Engineer: The target is the DesA/ISL3 alpha bundle tail domain-containing protein from Dyella sp.

Its sequence is: RERMQAVLAKRPALKTVCEFRNRLAELMEQRGADQALKGLQQWIVEAEQSGIRALQEFAQRLKGYSVASSV

The starting nanobody, numbered sequentially, is: QVQLVESGGGLAKPGGSLRLSCVATGTISSILRMGWYRQAPGKDRELVAEINLLGKINYADSVKGRFTISRDDAKNAVYLQMSDLKSEDTAVYYCNILLVSGGRPLISIDDYWGQGTRVTVSS

Here is the predicted structure of the unmutated complex.
Amino acid sequence: RERMQAVLAKRPALKTVCEFRNRLAELMEQRGADQALKGLQQWIVEAEQSGIRALQEFAQRLKGYSVASSV
Amino acid sequence: QVQLVESGGGLAKPGGSLRLSCVATGTISSILRMGWYRQAPGKDRELVAEINLLGKINYADSVKGRFTISRDDAKNAVYLQMSDLKSEDTAVYYCNILLVSGGRPLISIDDYWGQGTRVTVSS
């Protein structure tokens, strides 16, 4: 029961991370800096509010904050 | 604040190889995209190869299979290995880096270009 619920919780978070990554990839294909900027700002806000640590940490790295991880 | 140092250009014969290097120095935060553009006399500047922060690589059709882009994150460097060079590859090659900066409260995106390195392919 607890193992099954843990699996289901992992699947929604994994789907969410994939959706964020796909959106970021689309933003990276844009050539207009103004168009990409607004999308990236919104992406960062949503990542920070996602409740998912990996997305929150990635958003902080994009903003130039110090995070203990290599890139 | 960010300086790009390009190297590796020069003269090559058809079928030959050159390796372009671009090292970014200064205050480097998040690199969204880095790559190489080129401009031949009388032509518009065109994308040659780029790699984004997610690792996706794009090549111009004219260089696919002959050129390889790579990066060294420890050095903030991007390289273009050019093989099987053709006279059509003659151009000035420019390094381009797109950075995220700011982030308190809002981010910005800053575009940096090298001064260019000339590649000449002739018999």

Analyst: All structures and outcomes here are a model's predictions, plausible but unconfirmed by measurement.

Engineer: What does L98F in the binder's CDR3 do?

Analyst: It outperforms the start in silico and becomes the parent. L98 has no stable target contact, whereas F98 rests against the target's helical A33 and A36. The larger ring probably fills space beside these small side chains. Elsewhere, binder I109 gains target A33, while binder I107 loses target I44.

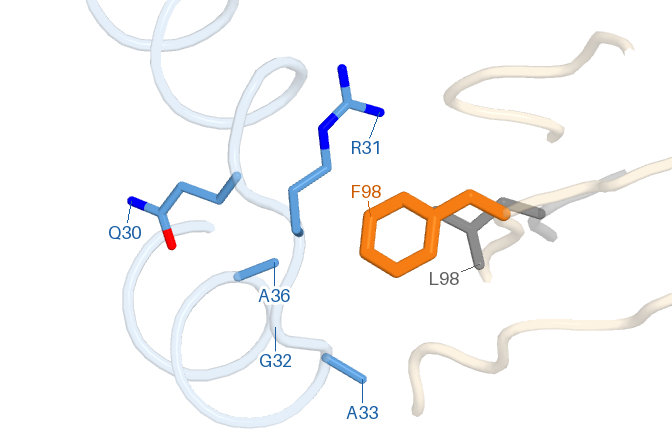
L98F near target Q30, R31, G32, A33 and A36, with the old side chain gray, the new one orange and target residues blue. Each close-up shows one of several predicted models, with close polar atoms joined by dashes; the description keeps to bonds found in a majority of the models.

Engineer: How about L32Y/E50G, in CDR1 and CDR2?

Analyst: The calculation strongly disfavors it and finds no reliable binding arrangement. In the parent, L32 touches target M28 and L40, and E50 forms a salt bridge with target R31. Crowding that hydrophobic patch or removing the charge pair could be responsible.

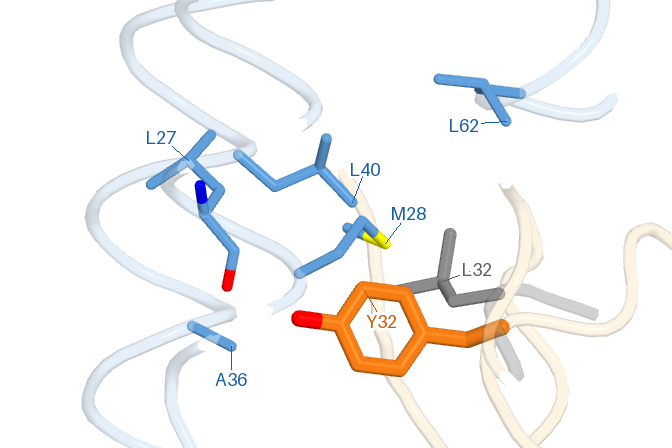
L32Y beside target L27, M28, A36, L40 and L62.

Engineer: And L53A/G102N, in CDR2 and CDR3?

Analyst: It underperforms badly in silico, with no dependable placement. The parent's L53 lies against target M28 and F58, while G102 only grazes target K63. Alanine may be too short for that hydrophobic contact, though the two mutations aren't separated here.

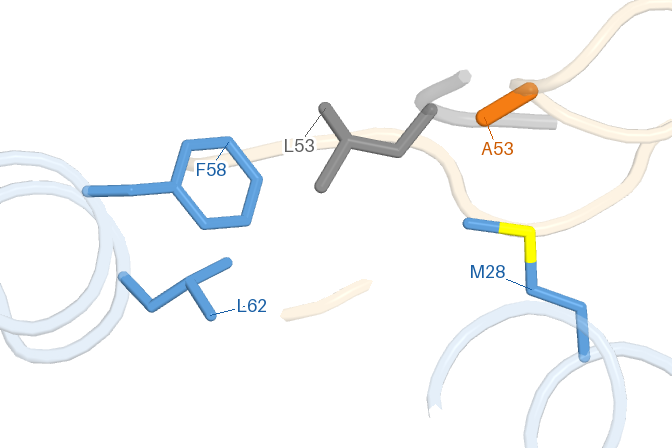
L53A beside target M28, F58 and L62.

Engineer: What happens with G102N/I109V, both in CDR3?

Analyst: This pair is favored by the calculation and joins L98F in the parent. N102 hydrogen-bonds to target Y65 and the backbone of target K63, where a helix ends. V109 keeps target A33 and L37 but gives up A36 and L40. The new polar bonds plausibly outweigh the lost packing, but neither mutation is tested alone.

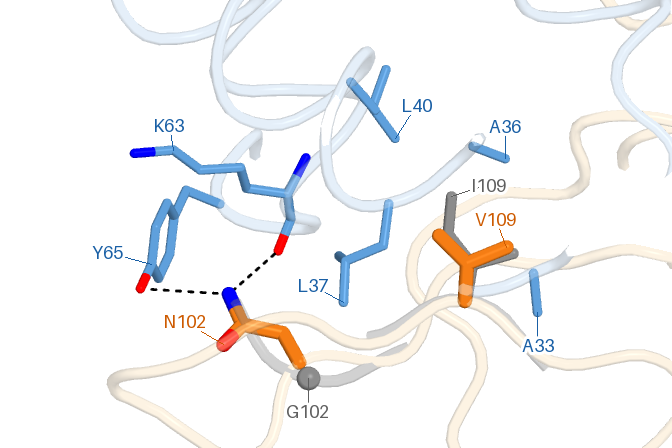
G102N and I109V with target A33, A36, L37, L40, K63 and Y65.

Engineer: What about N102I/V109K at those same positions?

Analyst: It is heavily disfavored, and the model cannot settle on a complex. Isoleucine's side chain cannot make N102's hydrogen bonds, and lysine brings a charge to where V109 meets the target's nonpolar A33 and L37. Either could be costly.

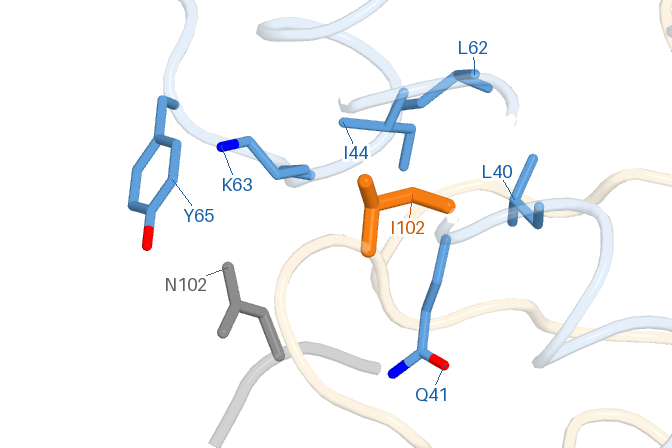
N102I, overlaid on the parent's pose, near target L40, Q41, I44, L62, K63 and Y65.

Engineer: How does R33Y/E50Y fare?

Analyst: Far below the parent in silico, with no trustworthy pose. In CDR1, R33 hydrogen-bonds to the target backbone at M28 and Q30 and lies against R31, the salt-bridge partner of binder E50. Two tyrosines probably cannot reproduce this polar network around the target's loop.

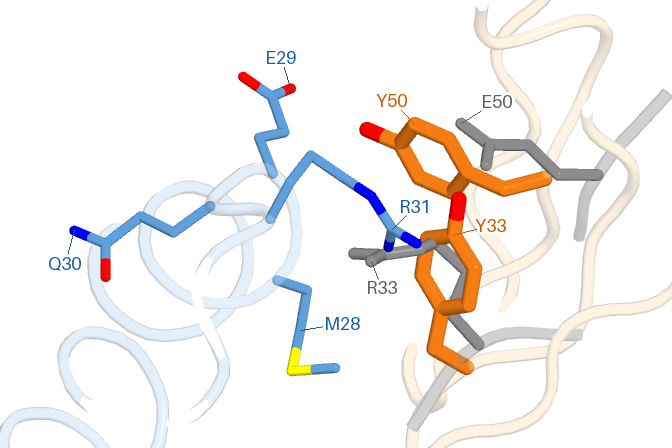
R33Y/E50Y facing target M28, E29, Q30 and R31.

Engineer: And L32W/N52I?

Analyst: The calculation disfavors it sharply and leaves its placement uncertain. Both L32 and CDR2's N52 touch target M28 in the parent. Tryptophan may be too bulky there, as tyrosine may be, but each comes with a second mutation.

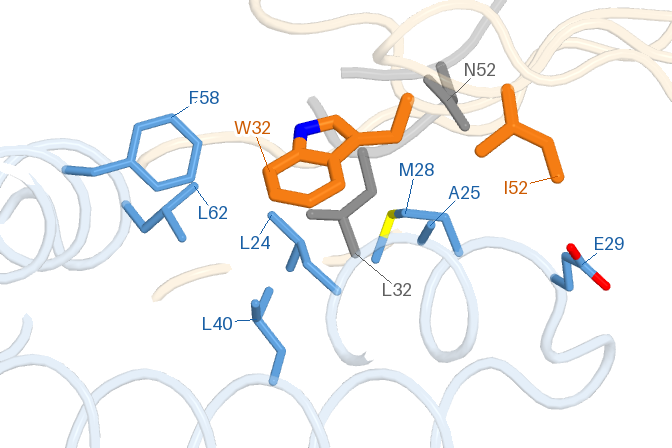
L32W/N52I around target L24, A25, M28, E29, L40, F58 and L62.

Engineer: What does N52K/L54F do within CDR2?

Analyst: It underperforms by a wide computed margin, and no convincing complex emerges. The parent's L54 fits against R21, L24 and A25 on a target helix. A rigid ring might not fit there, or the long, charged lysine might sit poorly beside target M28.

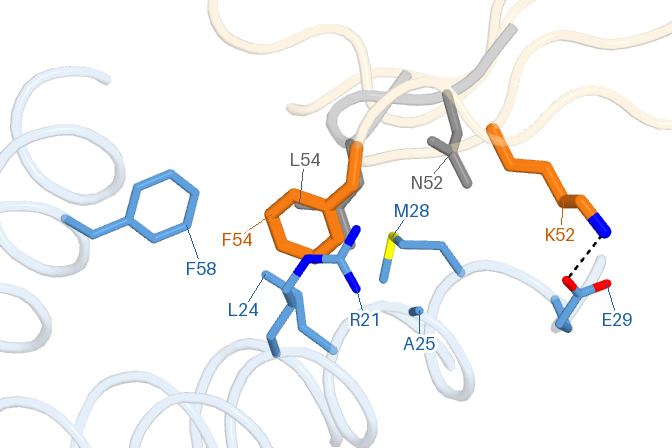
N52K/L54F near target R21, L24, A25, M28, E29 and F58.

Engineer: What about S30D/L53D?

Analyst: It is strongly disfavored, without a reliable modelled pose. In CDR1, S30 touches target L62 and hydrogen-bonds to its backbone, while L53 meets target F58. Burying carboxylates against these hydrophobic residues is probably expensive.

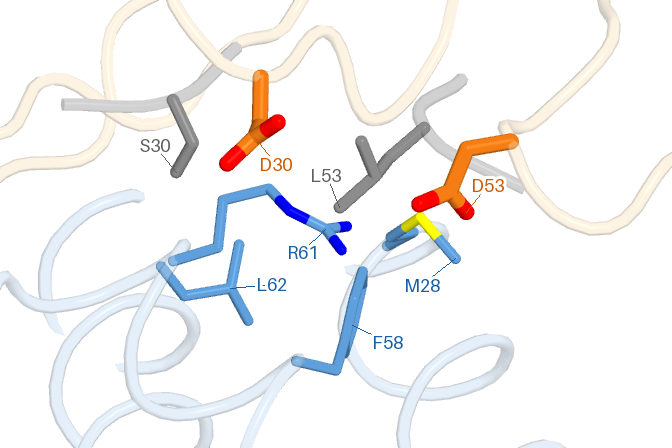
S30D/L53D beside target M28, F58, R61 and L62.

Engineer: And S30V alone?

Analyst: It underperforms severely in silico and cannot be placed with confidence. Valine replaces serine's hydroxyl with a branched, nonpolar group, so the spot beside target L62 seems to suit something small and polar.

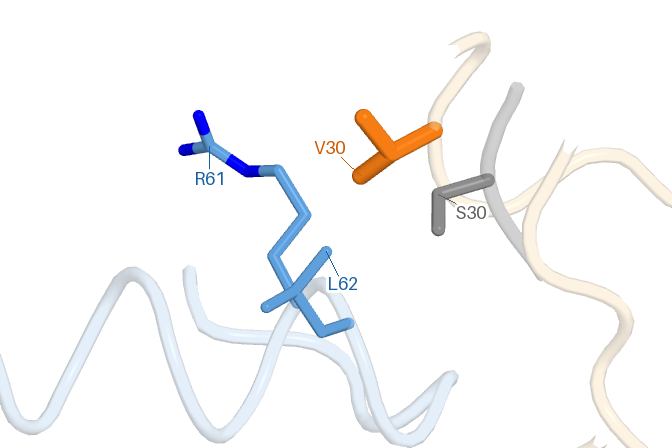
S30V next to target R61 and L62.

Engineer: How does R33Y/V109I come out?

Analyst: The calculation heavily disfavors it, yielding no clear binding mode. V109I restores a residue that earlier parents accommodate against target A33 and L37. Suspicion therefore falls on losing R33's bonds to the target backbone, though this variant doesn't isolate that.

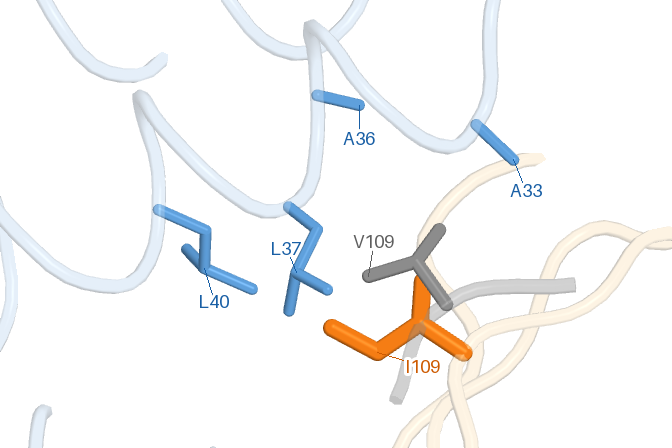
V109I, overlaid on the parent's pose, with target A33, A36, L37 and L40.

Engineer: What about S29N/S30T in CDR1?

Analyst: It falls far short of the parent in silico. S29 touches target K63 and bonds to its backbone, whereas N29 bonds to the backbone of target L62. T30 still touches L62 but lacks serine's hydrogen bond, and binder N102 loses its bond to K63. Even modest enlargements seem to disturb this network.

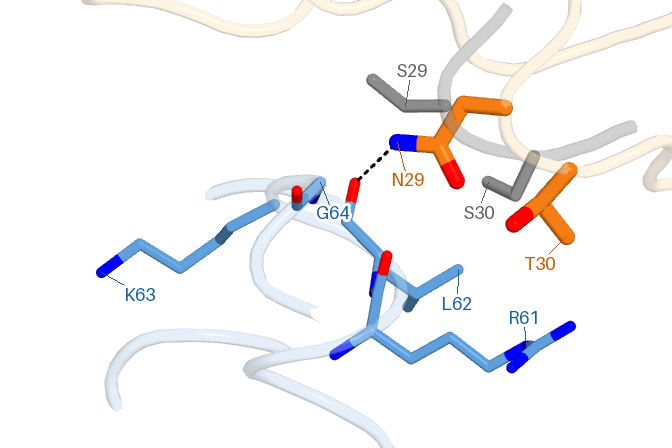
S29N/S30T along target R61, L62, K63 and G64.

Engineer: And N52T/I107L, in CDR2 and CDR3?

Analyst: It outperforms the parent in silico, and both mutations carry forward. T52 keeps the contact with target M28, while L107 retains target K63 but leaves L37 and Q41. Binder L54 now reaches M28, K56 leans on target E29, and N58 hydrogen-bonds to E29, although binder L32 and V109 shed some packing. A closer CDR2 fit may explain the gain, which belongs to the pair.

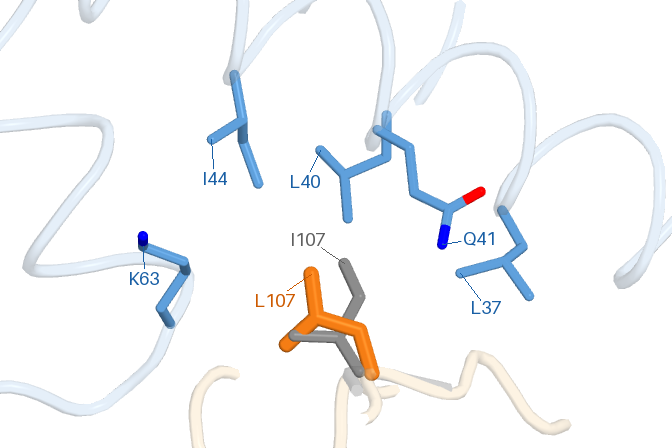
I107L among target L37, L40, Q41, I44 and K63.

Engineer: What does S30V do on this parent?

Analyst: Again the calculation strongly disfavors it. V30 touches target R61 and L62 but loses the hydrogen bond to L62's backbone. Binder S29 also lets go of target K63, and binder L54 loses its backbone bond to target R21, suggesting that the disturbance spreads.

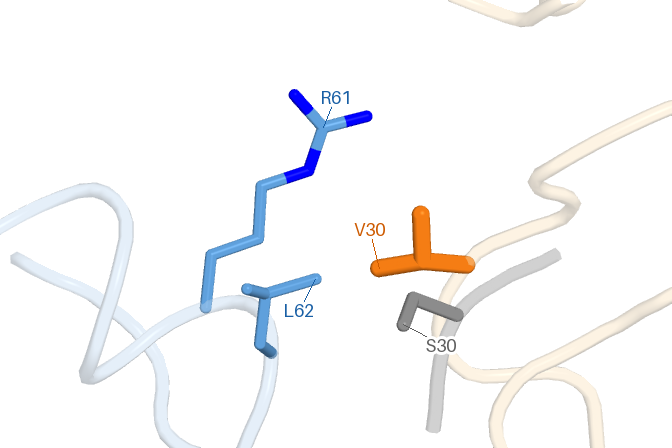
S30V beside target R61 and L62.

Engineer: How about E50L?

Analyst: It underperforms in silico, though less drastically. L50 has no lasting target contact, so the salt bridge to target R31 is gone. Binder R33 also loses R31, and binder N58 its bond to target E29. The bridge appears worth having even though it places E50 near the like-charged E29.

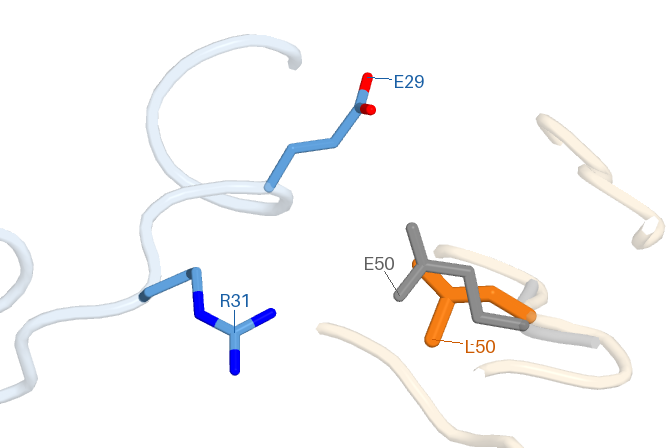
E50L near target E29 and R31.

Engineer: And L53P/F98I?

Analyst: It is sharply disfavored, with no credible modelled complex. In the parent, L53 covers target M28 and F98 covers target A33 and A36. Proline could distort CDR2, and isoleucine may lack the ring's reach, as the original leucine apparently does.

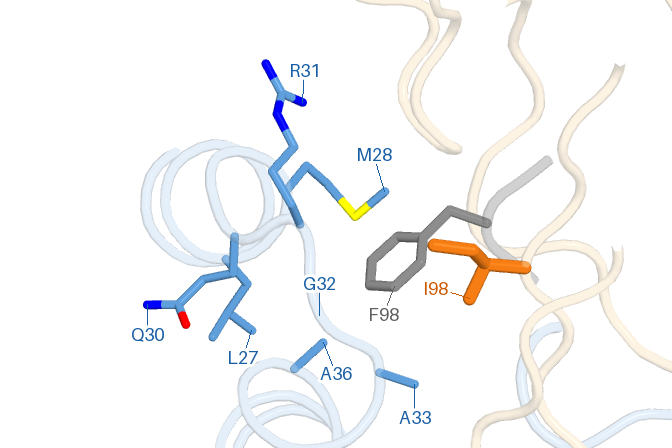
F98I near target L27, M28, Q30, R31, G32, A33 and A36.

Engineer: What happens with L107I/D111N in CDR3?

Analyst: It is about level with the parent in silico and isn't kept. I107 trades target K63 for L37, L40 and Q41, while binder residue 111 only brushes target R31 in either form. Binder L54 loses its backbone bond to target R21. These changes may cancel or simply matter little.

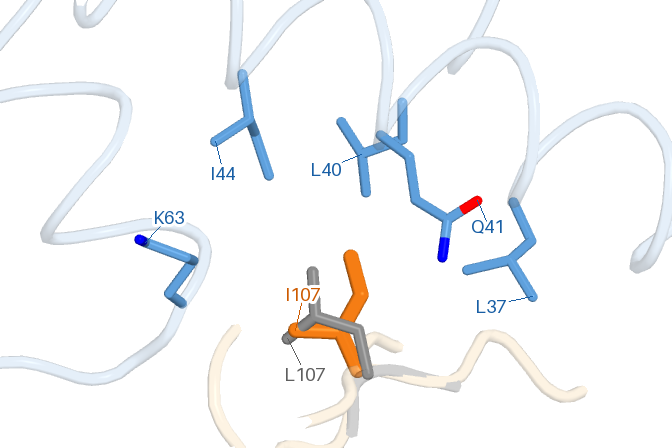
L107I among target L37, L40, Q41, I44 and K63.

Engineer: And L54V/L107I?

Analyst: The calculation disfavors it by a large margin. V54 keeps target M28 but loses L24, A25 and the backbone bond to R21. I107 adds target L37, L40 and Q41, and binder Y37 bonds to target R31, while binder R104 loses its bond to target G64. Since the previous variant tolerates L107I, the shorter residue at 54 is the likelier cause.

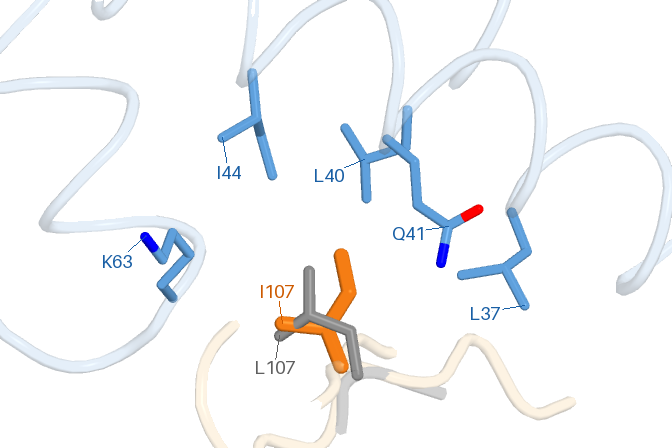
L107I with target L37, L40, Q41, I44 and K63.

Engineer: Which design comes out best overall?

Analyst: N52T/L98F/G102N/I107L/I109V, which far outperforms the start in silico and has a confidently predicted interface.

Its sequence is: QVQLVESGGGLAKPGGSLRLSCVATGTISSILRMGWYRQAPGKDRELVAEITLLGKINYADSVKGRFTISRDDAKNAVYLQMSDLKSEDTAVYYCNIFLVSNGRPLLSVDDYWGQGTRVTVSS

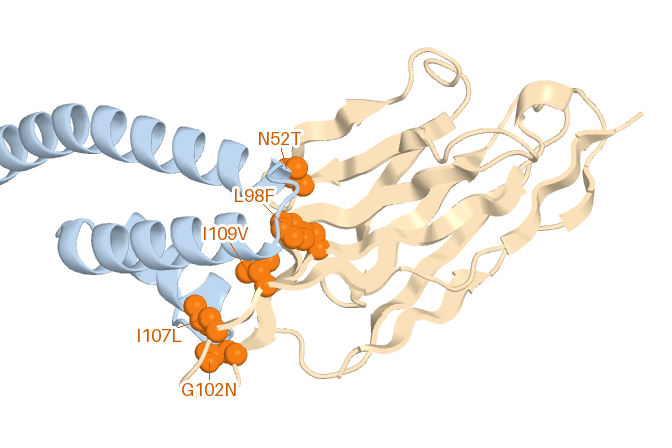
The whole final complex, with the target pale blue, the binder pale orange and side chains that differ from the start as orange spheres.

Engineer: What does this target want from a binder?

Analyst: The predictions favor hydrophobic cover for its helices. Binder L32, T52, L53 and L54 surround target M28, with L54 also reaching L24 and A25. An aromatic ring at binder position 98 suits target A33 and A36, and binder V100 and V109 meet target L40 and L37. Position 107 appears to accept leucine or isoleucine.

Around that patch, they favor well-placed polar groups. Binder S29, S30, N102 and R104 bond to the target backbone from L62 to G64, and N102 also bonds to Y65. Binder R33 holds the target backbone at M28 and Q30, the acidic E50 pairs with target R31, and binder K56 and N58 engage target E29.

The clearest things to avoid are valine at binder position 30 and leucine at 50, each disfavored alone. Paired mutations also argue, less directly, against large aromatics at 32, tyrosine at 33, replacing the leucines at 53 and 54, and putting charges against the target's hydrophobic surface.